The most distinctive residue of this site is a methionine on a methionine-rich helix, where side chains from two loops of the starting nanobody meet. The target is a deazaflavin-dependent oxidoreductase of the nitroreductase family, from Actinomycetes.

Target sequence: MSFHKIPNGTRGGRPMPSNPLTHLMMRGMQRLHRWQGDRFQGMDLLYLTTIGAQSGQERHVTISRVADGDGWLVAASYAGAVKNPAWYNNVAAHPDRVWVEFGGEKFRVNVEQLEGEARERAWQKMGTAVPRYFGYEQKTDRTIPVLRLTRATQ

Starting nanobody: EVQLVESGGGVVQPGGSLRLSCAASGFTFSNYFMYWYRQAAGIERELIASINPFGLTAYVDSVKGRFTISRDNSENTMYLQMNSLRAEDTGLYYCASAEPDPGGLNEGGSLYWGQGTLVTVSS

Folding the sequences together gives this model.
């Protein structure tokens, strides 16, 4: 079983500079988003659990979702950075071990990486709902991965 | 549109104090990490202080104990109280805020920057 990992780009933004205490500063943000009803600045949120590609430990990320039929669209935008975010690398390493928390319920999801025309249609839908995605596309030559998440029936 | 406007810079003698302000607009201030950076001539901008939405603060060692970051969410304003100023504190001070990234809100993002306010510490 393999997941086709989209490569990093050669041009794009840099992640925010590392600082030993920046990680501590990020810790409370998910609780804040939950207190605000799983919305933030007009974005609907999901709470994604992945398995660390190197550590094997659970990792948690809060991401924007766009409804798409029986599933959700998410994108590994990383603010238009040259490299893919860690959560995407985790999904690529362990694509069958991805969970979503939504509506107070945590469940496993199937992950489909969209390609070609399907990816383009989803990207347009996502950028219409969350316009800053289009800005990130302009910042980088990286193909921003677009994933469709559906609740796993098994 | 996000705007960050710094004020309060000026000329001060060593050992003196200044209080910088950063007025913010165009986002829900209370939800954001806020940062102070400084830039001395010929050097890259350095992060010197941060404050999260809950008021938890962090400082680099060179300013710890002398500088205090704070925020007033009702006024959408962040502050930097600078005491015991030294010549090495001279520089352009920038207010910054992280833009939320829909593809990973807790994985960082791009920074919005103010225009900077100049602090000169000299006798």
């Amino acid at each position: 079983m393999s997941f086709h990992k989209i490569p990093n780009g050669t041009r794009g933004g840099r992640p925010m500079p590392s600082n030993p205490l920046t990680h501590l500063m990020m810790r409370g943000m998910q609780r804040l988003h939950r207190w605000q009803g799983d919305r933030f600045q007009g974005m609907d949120l999901l709470y994604l659990t992945t398995i660390g590609a190197q550590s094997g430990q659970e990792r948690h990320v809060t991401i924007s979702r766009v409804a798409d039929g029986d599933g959700w669209l998410v994108a590994a935008s990383y603010a238009g950075a040259v490299k893919n975010p860690a959560w995407y690398n985790n999904v690529a390493a362990h694509p069958d071990r991805v969970w979503v928390e939504f509506g107070g319920e945590k469940f496993r999801v199937n992950v489909e990486q969209l390609e070609g025309e399907a990816r383009e249609r989803a990207w347009q839908k996502m950028g219409t709902a969350v316009p800053r995605y289009f800005g990130y596309e302009q910042k980088t030559d990286r193909t921003i991965p677009v994933l469709r998440l559906t609740r796993a029936t098994q | 549109e996000v705007q960050l406007v710094e004020s309060g810079g000026g000329v001060v003698q060593p050992g003196g104090s200044l209080r910088l302000s950063c007025a913010a607009s165009g986002f829900t201030f209370s939800n954001y990490f806020m940062y102070w950076y400084r830039q001395a001539a010929g050097i890259e901008r350095e992060l010197i202080a941060s404050i999260n939405p809950f008021g938890l603060t962090a400082y680099v060692d060179s300013v710890k104990g002398r500088f205090t970051i704070s925020r007033d969410n009702s006024e959408n304003t962040m502050y930097l109280q600078m005491n015991s100023l030294r010549a090495e504190d001279t520089g352009l001070y920038y207010c910054a805020s992280a833009e939320p990234d829909p593809g990973g809100l807790n994985e960082g993002g791009s920074l919005y920057w103010g225009q900077g306010t100049l602090v000169t510490v000299s006798s």

All structures here are computed, and each substitution's effect is inferred from how a prediction model scores the interface, with nothing measured. Numbering runs sequentially along each chain and follows no antibody scheme. The parent sequence is always the best design so far.

## Trial 1: positions 32 and 35

Y to T at position 32 with Y to E at position 35 leaves predicted binding about the same. The binder loses Y32's hydrogen bond to target Q41 and most of its contact from position 35 to target M16. A new bond from binder S110 to target K139 may compensate, or the tyrosines may contribute little. Neither substitution is kept.

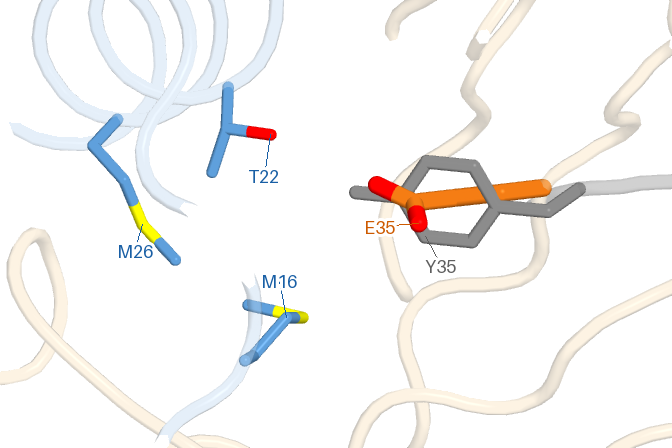
Y to E at position 35, with the old side chain gray, the new one orange, and target M16, T22 and M26 blue. Dashes in these pictures mark polar contacts in a single prediction; the text goes by what most predictions agree on, which may be fewer bonds.

## Trial 2: positions 99, 106 and 107

With E to Y at position 99, N to L at position 106 and E to F at position 107, predicted binding is much weaker. The variant cannot be placed reliably, so its contacts are unknown. In the parent sequence, N106 hydrogen-bonds to the backbone of target H60 and T62. A leucine side chain cannot do that, which may be part of the cost.

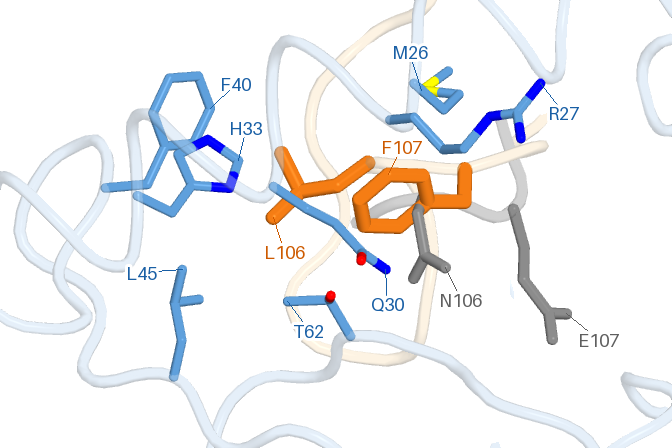
N to L at position 106 and E to F at position 107, with target M26, H33, F40 and T62.

## Trial 3: positions 32, 103 and 109

Y to L at position 32, G to W at position 103 and G to V at position 109 are together predicted to be very harmful. Again, no dependable complex emerges. The backbone of binder G103 bonds to target S77 and W87 in the parent sequence, and such a close approach plausibly leaves no room for tryptophan.

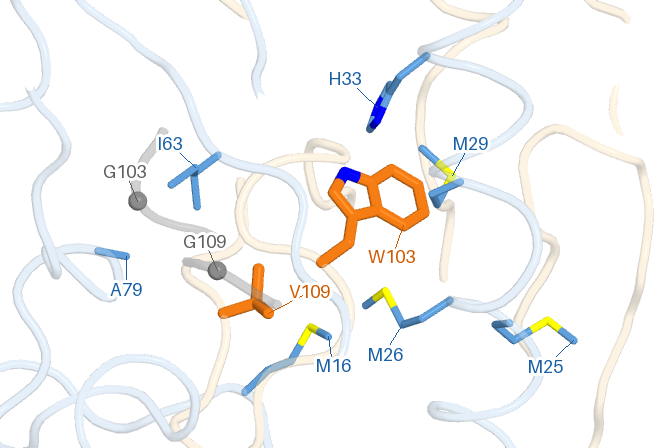
G to W at position 103 and G to V at position 109, overlaid on the parent pose with target M16, M29, I63 and A79.

## Trial 4: positions 33 and 35

F to R at position 33 plus Y to R at position 35 is far inferior by the score, and the pose is uncertain. The original rings rest against target M16, M25, M26 and M29. These greasy side chains probably offer little compensation for burying two positive charges.

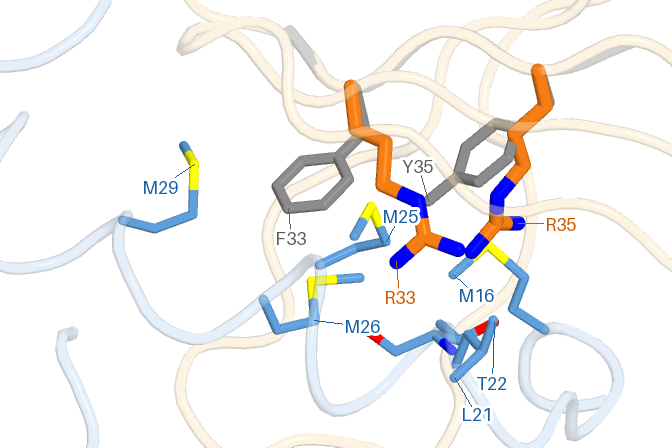
F to R at position 33 and Y to R at position 35, overlaid on the parent pose with target M16, M25, M26 and M29.

## Trial 5: positions 54 and 58

F to V at position 54 with A to V at position 58 gives stronger predicted binding. Binder V58 keeps alanine's contacts with target L21 and M25 and adds L24, while binder V54 holds target L32 but gives up G28. Binder V60 also reaches target L21. Fuller hydrophobic coverage of the helix may explain the gain, and both substitutions carry forward.

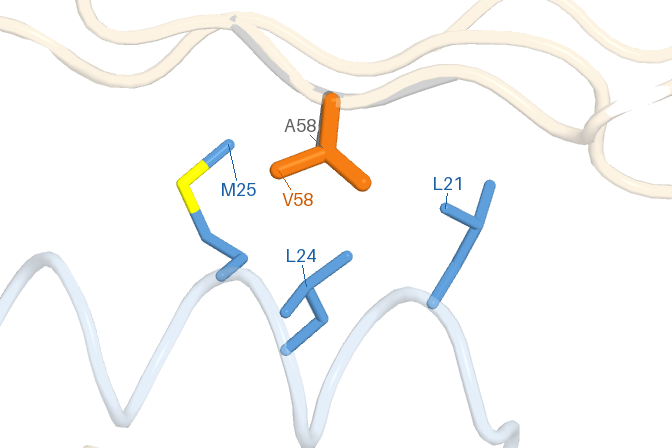
A to V at position 58, with the old binder overlaid on the new pose beside target L21, L24 and M25.

## Trial 6: position 52

N to S at position 52 is predicted to be very helpful, and it joins the parent sequence. Both residues touch target M25 and M29, but their CDR2 neighbours rearrange: V54 moves from target L32 to M29, and binder L56 gains target G28 and M29. The smaller serine seems to let the loop settle closer to the helix.

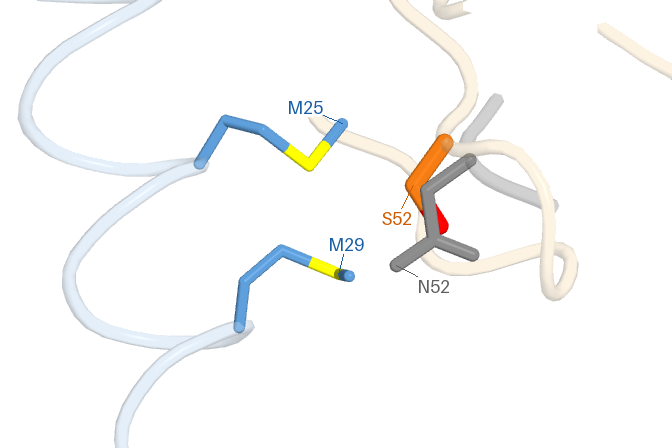
N to S at position 52, with target M25 and M29.

## Trial 7: position 101

D to I at position 101 is predicted to be harmless, with no gain, so aspartate stays. Isoleucine forfeits hydrogen bonds to target S77 and the backbone of Y78 and A79. The pose shifts, bringing binder F33 and P102 against target F40, which may offset the loss. Even a well-connected polar residue can be replaceable.

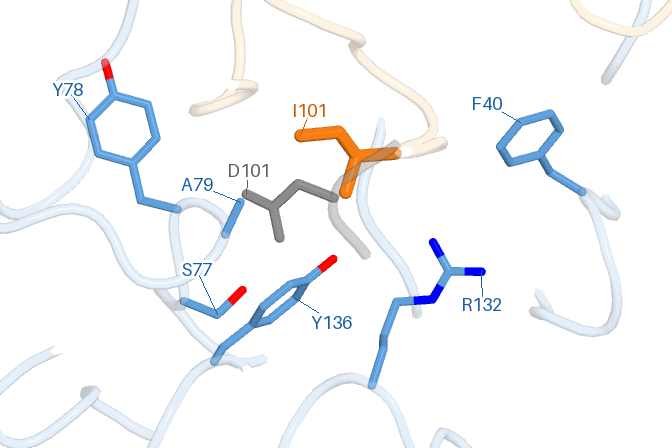
D to I at position 101, with target F40, S77, Y78 and A79.

## Trial 8: positions 35, 51 and 52

Combining Y to T at position 35, I to L at position 51 and S to W at position 52 makes predicted binding much weaker. Tryptophan still meets target M25 and M29, but binder V54 and L56 each lose contact with one of them, suggesting that the ring props CDR2 away. Binder T35 also falls short of target M16.

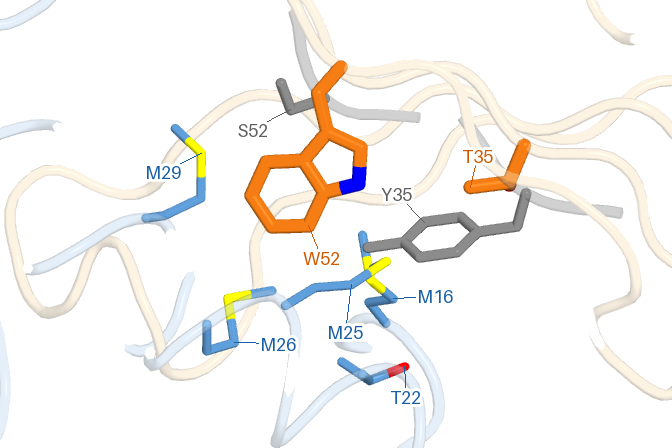
S to W at position 52 and Y to T at position 35, with target M16, M25 and M29.

## Trial 9: positions 54 and 106

V to G at position 54 with N to T at position 106 is far inferior by the score. Glycine has no side chain to lay against target M29. Threonine bonds to the backbone of target T22 in place of H60 and T62. The damage could come from either the lost helix contact or the lost strand bonds.

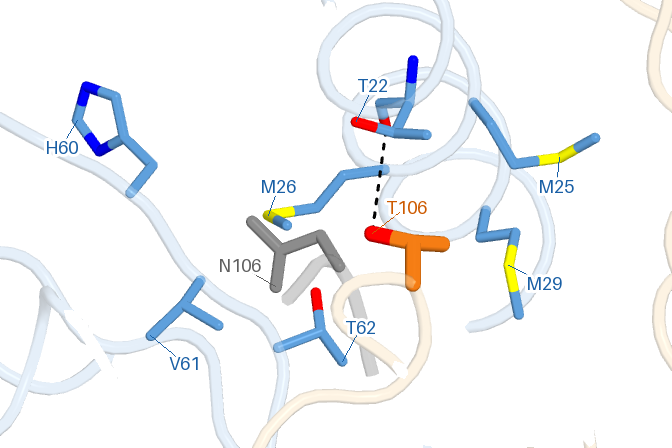
N to T at position 106, with target T22, M26, H60 and T62.

## Trial 10: positions 50 and 52

S to G at position 50 and S to Y at position 52 are predicted to be very harmful as a pair. Position 50 only grazes target M25 either way. Tyrosine keeps serine's partners, but binder L56 loses target M25 and G28, again consistent with bulk at 52 displacing its neighbours.

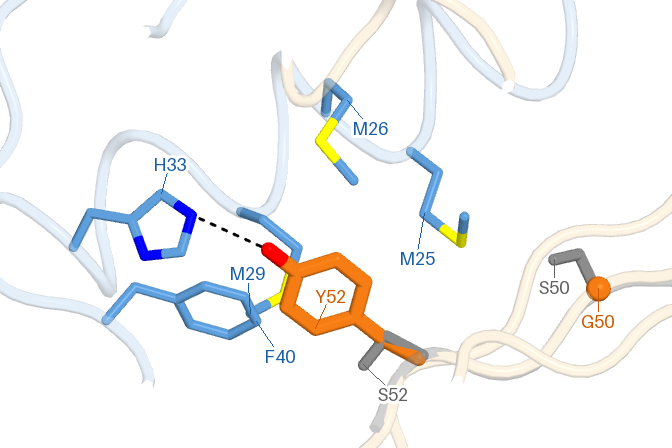
S to Y at position 52 and S to G at position 50, with target M25, M26 and M29.

## Trial 11: position 102

After P to Y at position 102, predicted binding is weaker. Proline sits among target M43, V130, R132, Y133 and Y136, whereas tyrosine turns toward target H33, F40 and the strand from T62 to S64. It gains a hydrogen bond to H33, but binder G103, L105 and N106 lose bonds to target S77, T62 and H60, respectively. The new contacts apparently do not repay the disturbance to CDR3.

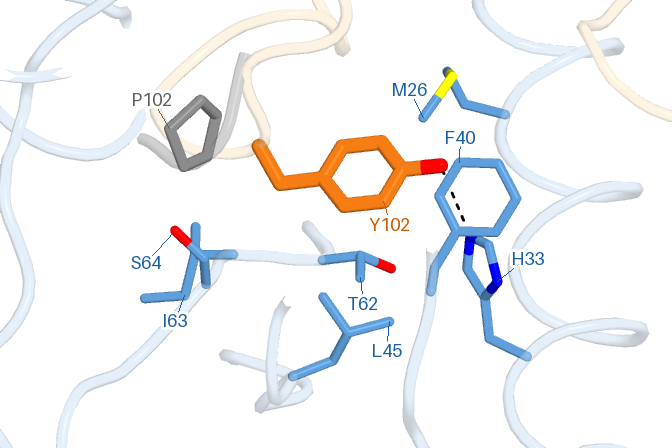
P to Y at position 102, with target H33, F40, T62 and S64.

## Trial 12: positions 52, 56 and 110

S to F at position 52, L to T at position 56 and S to Y at position 110 yield a design that is far inferior by the score. Binder T56 loses leucine's hold on target M25, G28 and M29, while binder Y110 settles only against target G13. The shorter, more polar residue at 56 and another ring at 52 are both plausible causes.

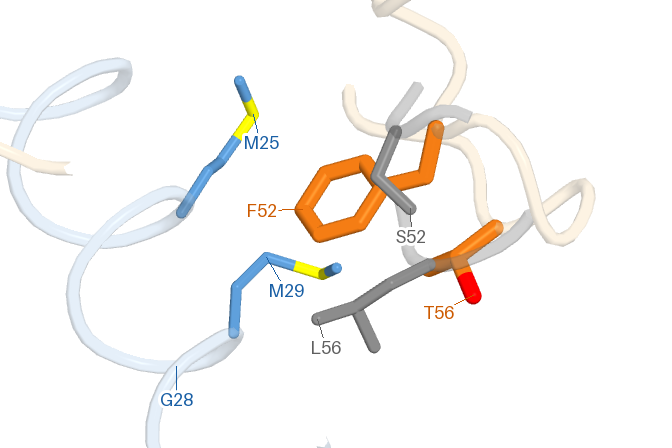
S to F at position 52 and L to T at position 56, with target M25, G28 and M29.

## Trial 13: positions 31, 33 and 110

N to V at position 31, F to Y at position 33 and S to I at position 110 are predicted to be helpful, and all enter the parent sequence. Positions 31 and 33 keep their partners. Where serine only brushes target G13, R14, P15 and A79, isoleucine lies firmly against them and adds A81. That fit is the clearest change, though the trial does not isolate it.

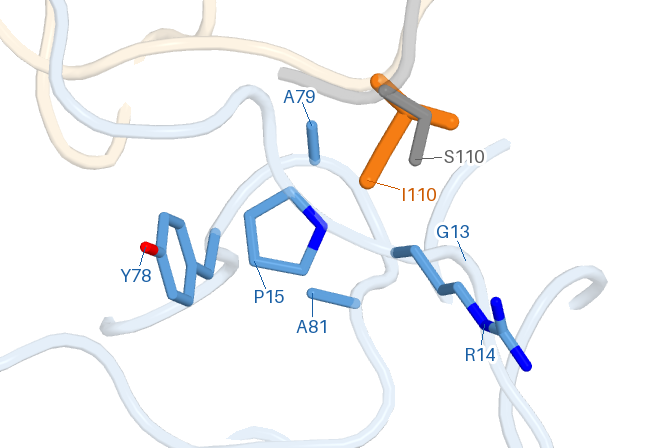
S to I at position 110, with target G13, R14, P15, A79 and A81.

## Trial 14: positions 51 and 106

I to W at position 51 with N to S at position 106 weakens predicted binding. Position 51 remains at the fringe of the interface. Serine keeps the bond to target T62 but loses H60, V61 and M26, so it may be too short to replace asparagine.

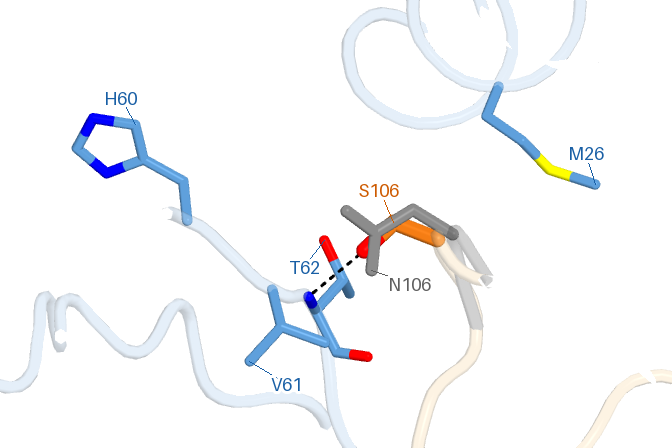
N to S at position 106, with target M26, H60, V61 and T62.

## Trial 15: positions 31, 33 and 110

With V to S at position 31, Y to V at position 33 and I to V at position 110, predicted binding is much weaker. Binder S31 lacks the backbone bond to target Q41, and binder V110 retains only target G13. Binder V33 still touches the helix methionines, but S52, V54 and L56 all lose target M29. Shrinking these side chains together seems to loosen several patches.

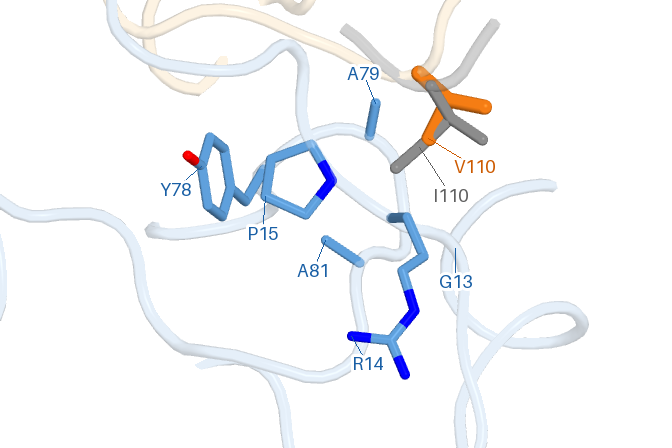
I to V at position 110, with target G13, R14, P15, A79 and A81.

## What the predictions favor

The best design comes from trial 13 and includes the substitutions of trials 5 and 6. It is far superior to the start by the score, and its interface is predicted with confidence.

Final nanobody: EVQLVESGGGVVQPGGSLRLSCAASGFTFSVYYMYWYRQAAGIERELIASISPVGLTVYVDSVKGRFTISRDNSENTMYLQMNSLRAEDTGLYYCASAEPDPGGLNEGGILYWGQGTLVTVSS

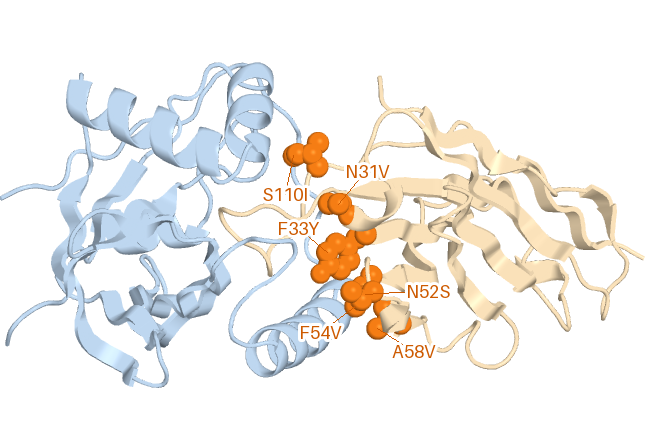
The final complex, with the target pale blue, the binder pale orange and side chains that differ from the start as orange spheres.

Along the target helix from L21 to L32, the predictions favor hydrophobic cover: an aromatic ring at binder position 33, valines at 54 and 58, and leucine at 56. A small serine at 52 has the clearest support, since it helps when changed alone.

In CDR3, they favor proline at 102, glycine at 103 and asparagine at 106, which preserve hydrogen bonds to the target strand from H60 to S64 and to target S77 and W87. Isoleucine at 110 suits the target loops around P15 and A79. Apart from proline, these preferences rest on combined substitutions. Position 101 tolerates isoleucine, and 32 and 35 tolerate threonine and glutamate together.

The changes to avoid are those found in variants with weaker predicted binding: rings at binder positions 52, 102 or 103, arginines facing the target's methionines, replacements for N106, and smaller side chains at 33, 54, 56 or 110.